Substitutions in a nanobody against a sulfite reductase

The target is a sulfite reductase from Paracoccaceae, possibly a single domain of it: MARAFQPKVLTANHLRSGAVVWRTVDGRWSADPREAELLTDEADAEVLLLKAQGEALEVIGPYLAEARPGLQGPELVHIRERLRATGPSAGLRVTQLEAL

The starting nanobody, numbered sequentially like the target, is: QVQLQESGGGLVQAGGSLRLSCAASGHTDSLRAVGWFRQAPGKEREFVGAIYLISGSTSYADSVKDRFTISRDNAKNTVYLEMNNLKPEDTAVYYCAANPYVTRHLHREEVYNYWGQGTQVTVSS

All structures and effects described here are model predictions, and none has been checked by experiment.

The first mutant is Asp29→Ser/Val102→Leu. In the starting nanobody, Asp29 of CDR1 grazes the target's Leu71, while Val102 of CDR3 rests against the target's Glu35, Ala36 and Glu37 and shares a backbone hydrogen bond with its Leu38. Predicted binding is reduced. Leu102 keeps that bond and the contact with Glu35 but leaves Ala36 and Glu37, and the nanobody's Arg32 and Ile54 lose their packing. Leucine may fit this spot poorly, though Ser29 could share the blame. The starting sequence remains the working design.

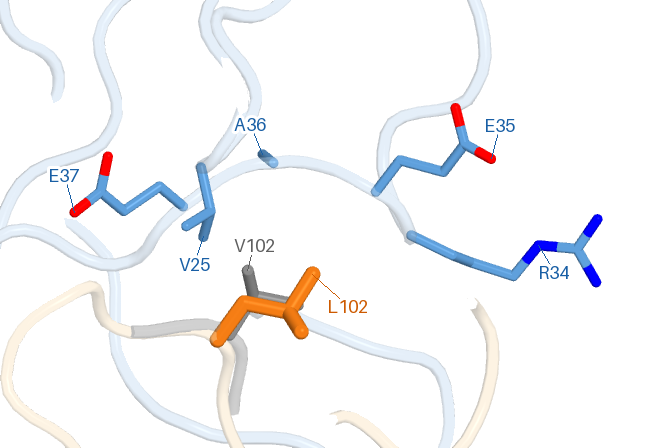
Val102→Leu beside the target's Glu35, Ala36 and Glu37, with the old side chain gray, the new one orange and target residues blue. The close-ups each come from a single predicted structure, whose polar contacts are dashed; the text follows the consensus of the predictions, so the two can differ.

In Tyr52→Gly/Ser55→Pro/Tyr101→Gln, the original Tyr52 lies against the target's Val25, Ser55 brushes its Arg28 and Glu35, and Tyr101 covers its Leu38 and Pro69. The combination is predicted to be very harmful, and no reliable complex emerges. Removing aromatic rings from nonpolar patches is a plausible cause, as is proline's constraint on the CDR2 backbone.

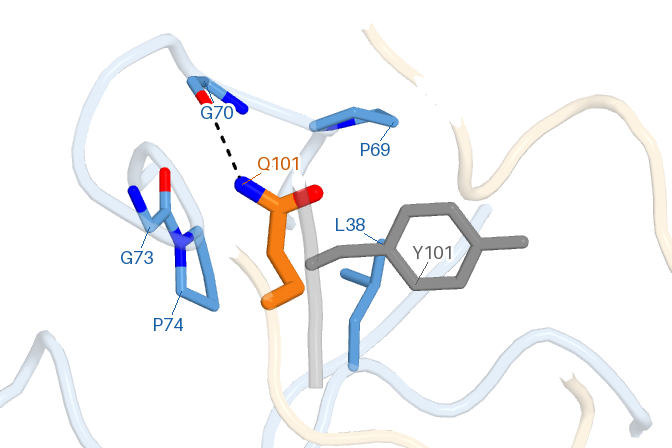
Tyr101→Gln near the target's Leu38 and Pro69.

Arg104→Tyr replaces a CDR3 residue that forms a salt bridge with the target's Glu37. This substitution alone is predicted to impair binding severely, leaving the nanobody's placement uncertain. Tyrosine has no positive charge to offer the glutamate, which suggests that the bridge is an important anchor.

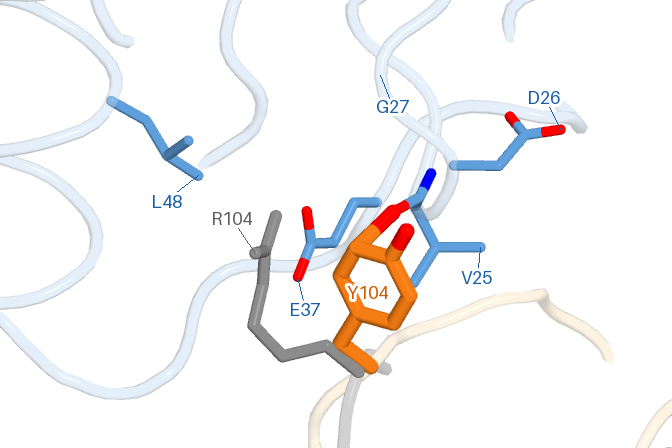
Arg104→Tyr near the target's Val25, Glu37 and Leu48.

Arg32→Ser/Ile54→Val shortens two side chains that meet the target's Arg34. Arg32 also hydrogen-bonds to the backbone of the target's Leu71, and Ile54 also touches its Glu35. The pair is expected to hurt greatly, and the model settles on no convincing arrangement. Serine probably cannot reach the Leu71 backbone, and valine offers less surface, but their effects cannot be separated.

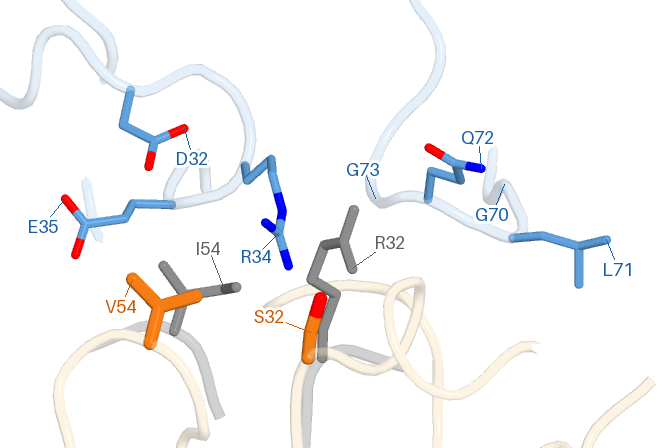
Arg32→Ser/Ile54→Val with the target's Arg34, Glu35 and Leu71.

Val102→Ile/Arg104→Lys changes the valine lying along the target's Glu35 to Glu37 and the arginine paired with Glu37. Predicted binding is sharply reduced, with no dependable pose. Lysine keeps the charge but lacks arginine's reach and flat hydrogen-bonding head. Either that matters, or isoleucine crowds position 102, or both.

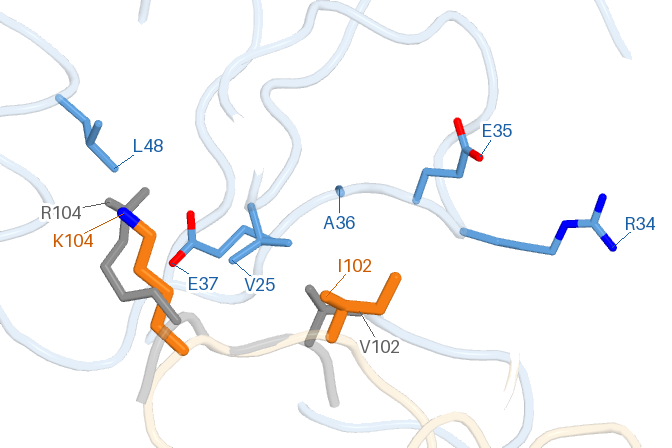
Val102→Ile/Arg104→Lys beside the target's Glu35, Ala36 and Glu37.

In Ser30→Lys/Tyr101→Phe/Arg104→His, the old serine skims the target's Leu71, the tyrosine sits on its Leu38 and Pro69, and the arginine bridges to its Glu37. This mutant is predicted to be very harmful and cannot be placed with confidence. Histidine is short and mostly neutral, so loss of the salt bridge could again be the explanation.

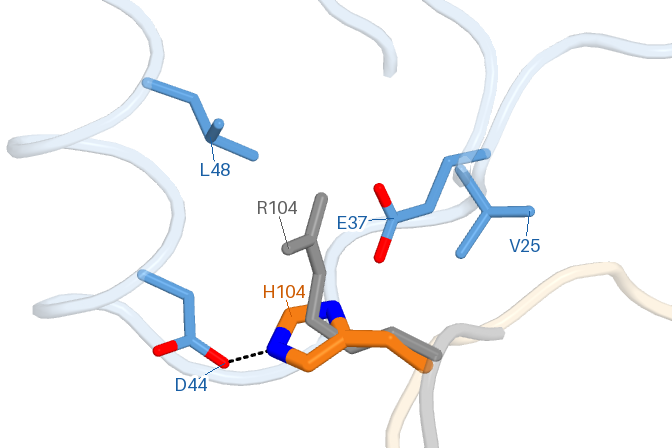
Arg104→His near the target's Glu37, Asp44 and Leu48.

Pro100→Phe alters a CDR3 residue that makes only glancing contact with the target's Pro69. It is predicted to improve binding. Phe100 now lies against Pro69, and the gain probably comes from the favorable fit of an aromatic face on a proline ring. This mutant becomes the working design.

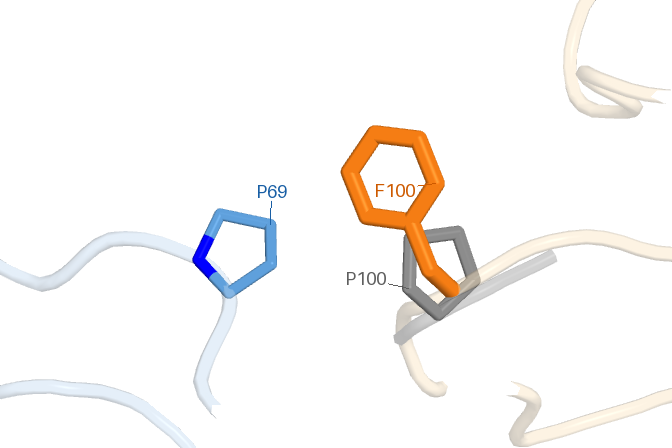
Pro100→Phe beside the target's Pro69.

Val102→Asn changes a valine that, in the working design, contacts the target's Ala36 and Glu37 and bonds through its backbone to Leu38. Predicted binding is greatly reduced. Asn102 keeps the Leu38 bond and adds hydrogen bonds to the backbone of the target's Arg34, Glu35 and Ala36, but no longer rests on Glu37. In this setting, the new bonds may not repay the cost of stripping water from an amide.

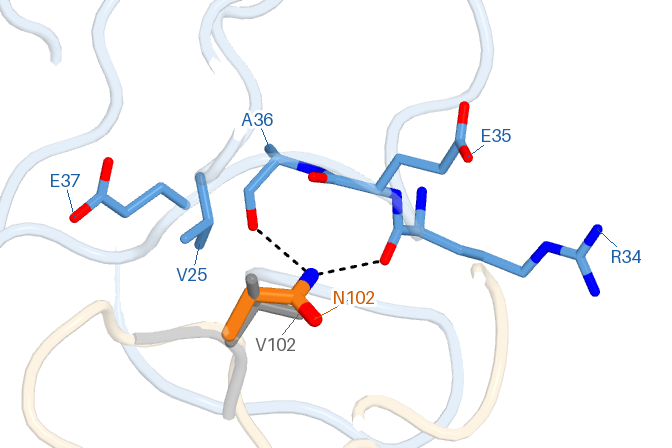
Val102→Asn along the target's Arg34 to Glu37.

Ser55→Thr/Ser57→Arg modifies two CDR2 serines, the first just reaching the target's Arg28 and Glu35, the second its Asp26. The pair is predicted to be helpful. Thr55 settles against Glu35 and Arg57 against Asp26. Threonine's extra methyl group and a positive charge near an aspartate could each contribute. Both join the working design.

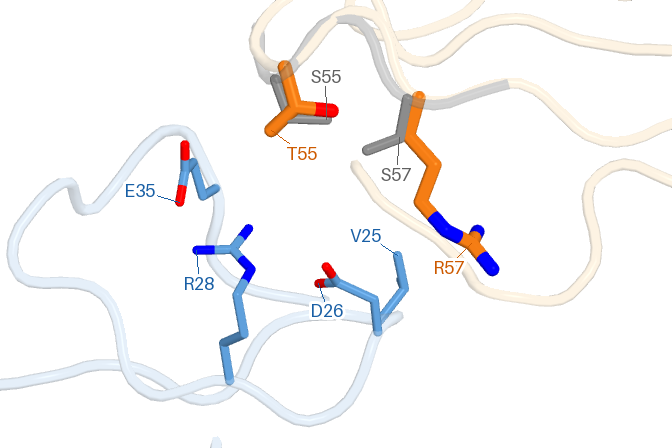
Ser55→Thr/Ser57→Arg with the target's Asp26, Arg28 and Glu35.

Ser30→Gly/Val102→Asn combines a change at the serine skimming the target's Leu71 with one at the valine on its Ala36 and Glu37. It is expected to hurt badly. Asn102 bonds to the backbone of Arg34 and Ala36, but the nanobody shifts: its Arg32 loses the bond to Leu71, and its Thr55 and Arg57 lose their packing. Glycine may loosen CDR1, adding to the asparagine penalty already seen.

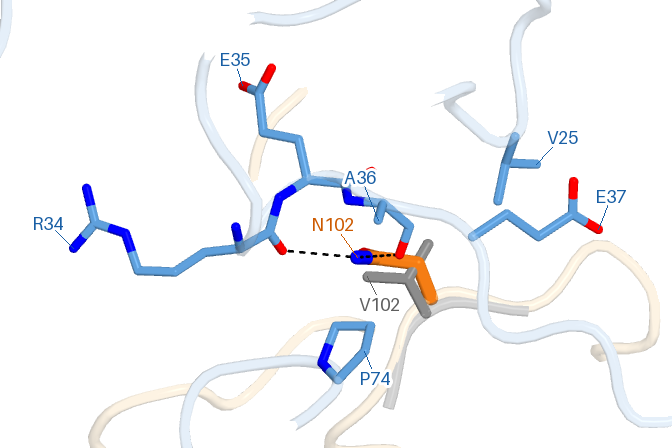
Val102→Asn, from Ser30→Gly/Val102→Asn, beside the target's Arg34, Ala36 and Glu37.

Tyr52→Phe/Phe100→Pro/Val102→Asn alters the nanobody's contacts with the target's Val25, with Pro69, and with Ala36 and Glu37, respectively. Predicted binding falls steeply, and no trustworthy complex is obtained. The mutant undoes the earlier gain at position 100 and includes an asparagine that was costly alone, which together may account for the result.

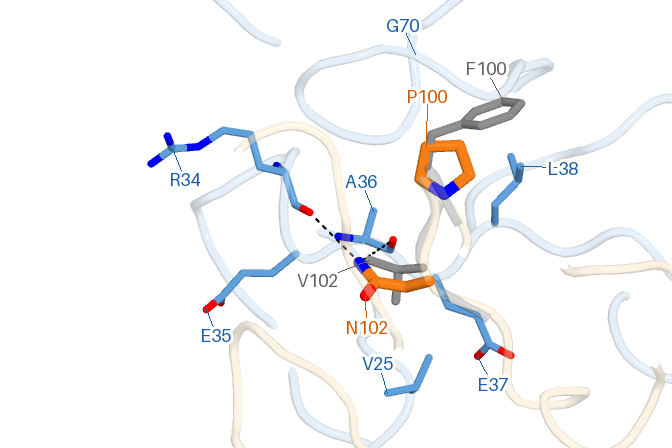
Val102→Asn and Phe100→Pro near the target's Ala36, Glu37 and Leu38.

In Ile54→Arg/Phe100→Ser/Val102→Asn, the outgoing residues lie against the target's Arg34, its Pro69, and its Ala36 and Glu37. The mutant is predicted to impair binding strongly. Arg54 only brushes Glu35, Ser100 has no lasting contact, and the nanobody's Thr55 comes away from Glu35. Asn102 bonds to the target backbone, but that apparently cannot offset so much lost packing.

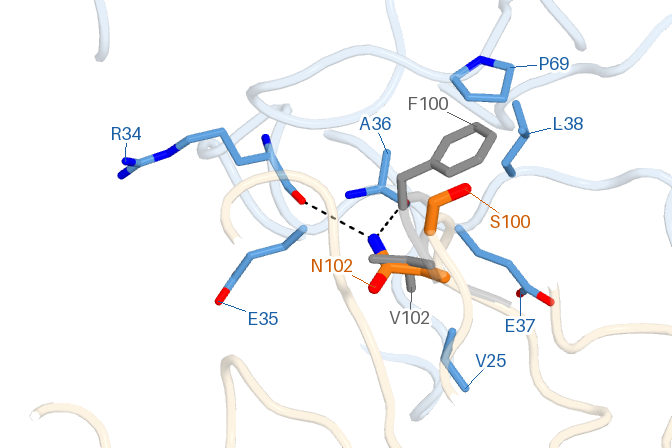
Val102→Asn and Phe100→Ser with the target's Arg34, Ala36 and Pro69.

Ile54→Arg/Phe100→Leu/Val102→Asn replaces the same residues, which touch the target's Arg34, Pro69, Ala36 and Glu37. It is predicted to be very harmful. Arg54 forms a salt bridge with Glu35 but comes close to the target's Arg28, whose like charge may cancel the benefit. Leu100 meets Leu71 instead of Pro69, and Thr55 again loses Glu35. With Asn102 also present, no single cause can be assigned.

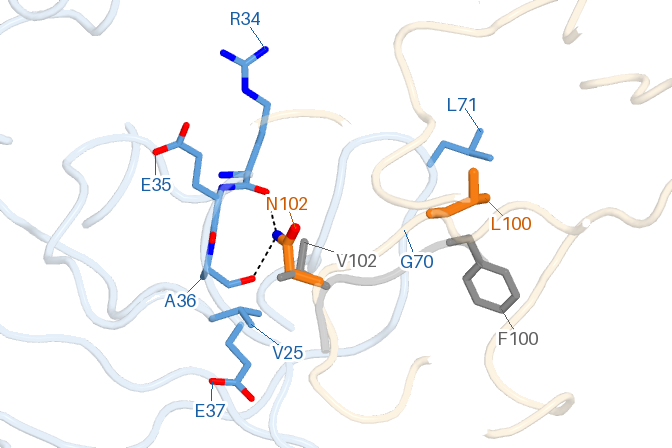
Val102→Asn and Phe100→Leu near the target's Arg34, Ala36 and Leu71.

Tyr52→Phe/Val102→Asn removes the hydroxyl from the ring on the target's Val25 and replaces the valine on its Ala36 and Glu37. Predicted binding is much reduced. Phe52 stays on Val25 and Asn102 makes its backbone bonds, but the nanobody's Ile54, Thr55 and Phe100 all lose their packing. Gains at one spot seem to come at the expense of the wider fit.

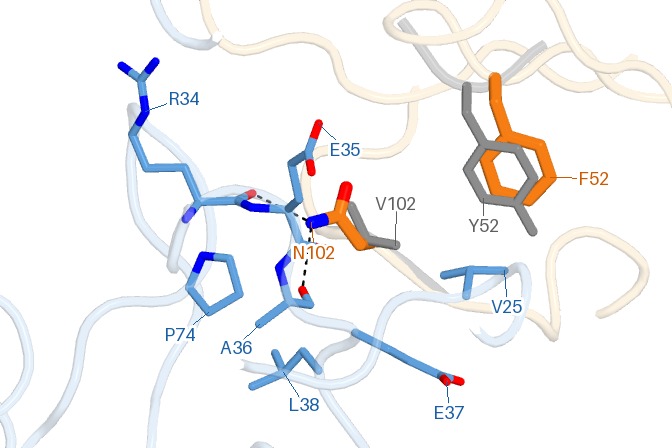
Val102→Asn and Tyr52→Phe with the target's Val25, Arg34 and Ala36.

Tyr52→Phe/Thr55→Ser/Phe100→Pro changes residues resting on the target's Val25, Glu35 and Pro69, respectively. It is expected to hurt. Phe52 holds its contact, while Ser55 and Pro100 return to the faint contacts of the starting design. Those reversions probably explain the decline, leaving the value of the tyrosine hydroxyl unsettled.

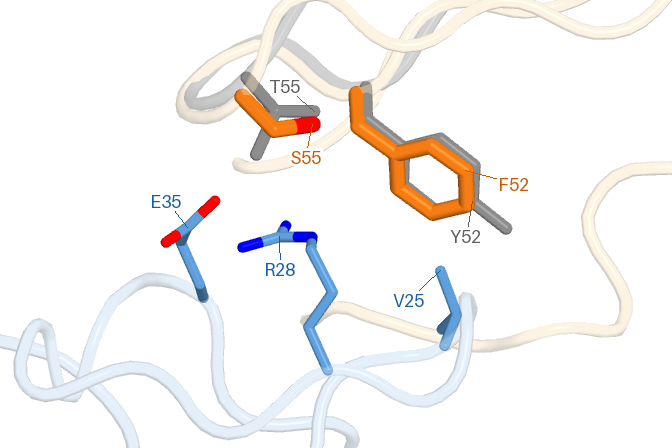
Thr55→Ser and Tyr52→Phe near the target's Val25, Arg28 and Glu35.

In Phe100→Tyr/Thr103→His/Arg104→Trp, the old phenylalanine lies on the target's Pro69 and the threonine grazes its Val25 and Glu37. The arginine bridges to Glu37 and now also leans on the target's Val25 and Leu48. The mutant is predicted to impair binding severely and has no credible pose. As with every other replacement of Arg104, losing its pairing with Glu37 is a likely factor, and bulky neighboring rings may add crowding.

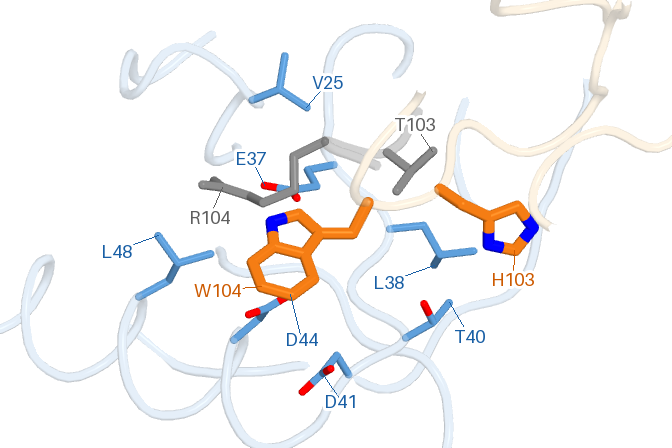
Arg104→Trp and Thr103→His, overlaid on the working design's pose, with the target's Val25, Glu37 and Leu48.

Ala33→Ile/Asn99→Ile/Val102→Asn changes a CDR1 and a CDR3 residue that have no lasting target contact, along with the valine on the target's Ala36 and Glu37. Predicted binding is improved, and all three substitutions enter the working design. Asn102 hydrogen-bonds to the backbone of Arg34 and Ala36 and keeps the Leu38 bond, while neither isoleucine makes steady contact with the target. The contacts do not explain the gain, since similar bonds appeared in mutants that fared poorly. The isoleucines may support the loops in a shape that suits asparagine, but neither was tried alone.

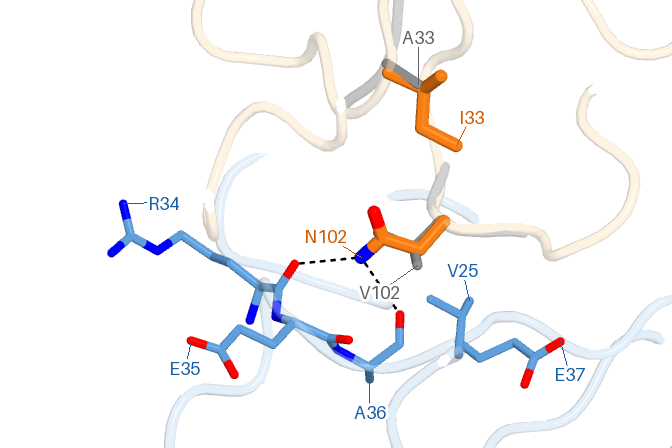
Val102→Asn and Ala33→Ile, with the target's Arg34, Ala36 and Glu37.

This mutant is the best design overall, with a confidently modelled interface and predicted binding far better than the start. It carries Ala33→Ile/Ser55→Thr/Ser57→Arg/Asn99→Ile/Pro100→Phe/Val102→Asn, and its sequence is: QVQLQESGGGLVQAGGSLRLSCAASGHTDSLRIVGWFRQAPGKEREFVGAIYLITGRTSYADSVKDRFTISRDNAKNTVYLEMNNLKPEDTAVYYCAAIFYNTRHLHREEVYNYWGQGTQVTVSS

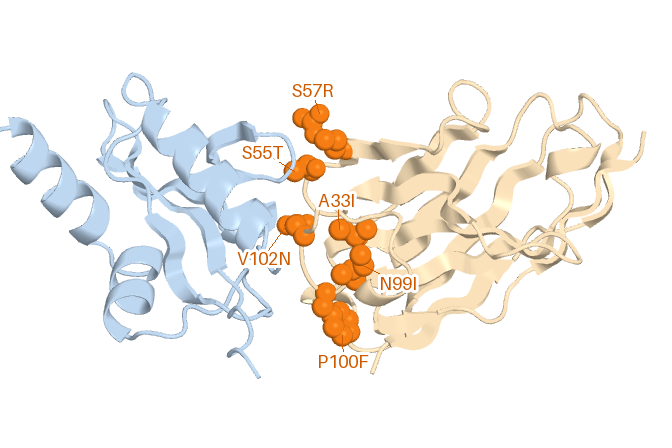
The final complex, with the target pale blue, the nanobody pale orange and the side chains that differ from the start as orange spheres.

The predictions favor a binder that meets this target's acidic residues with suitable partners: Arg104 bridging to the target's Glu37, His105 hydrogen-bonding to its Asp44, and Arg57, which in the final complex bridges to its Asp26. They also favor a long Arg32 that lies along the target's Arg34 and reaches the backbone of its Gly70 and Leu71. Aromatic rings suit the nonpolar patches, with Tyr52 on the target's Val25 and Tyr101 on its Leu38 and Pro69. Phenylalanine is preferred to proline at 100, although its packing on Pro69 is not evident in the final complex. The branched Ile54 and Thr55 cover the target's Arg34 and Glu35.

Position 102 pairs its backbone with the target's Leu38 and appears to need a compact side chain, either valine or, only in the company of Ile33 and Ile99 here, asparagine. The predictions argue against replacing Arg104 and, less directly, against shrinking the main packing residues, enlarging position 102, or putting a positive charge at 54 near the target's Arg28. New hydrogen bonds are favored only when the surrounding fit survives.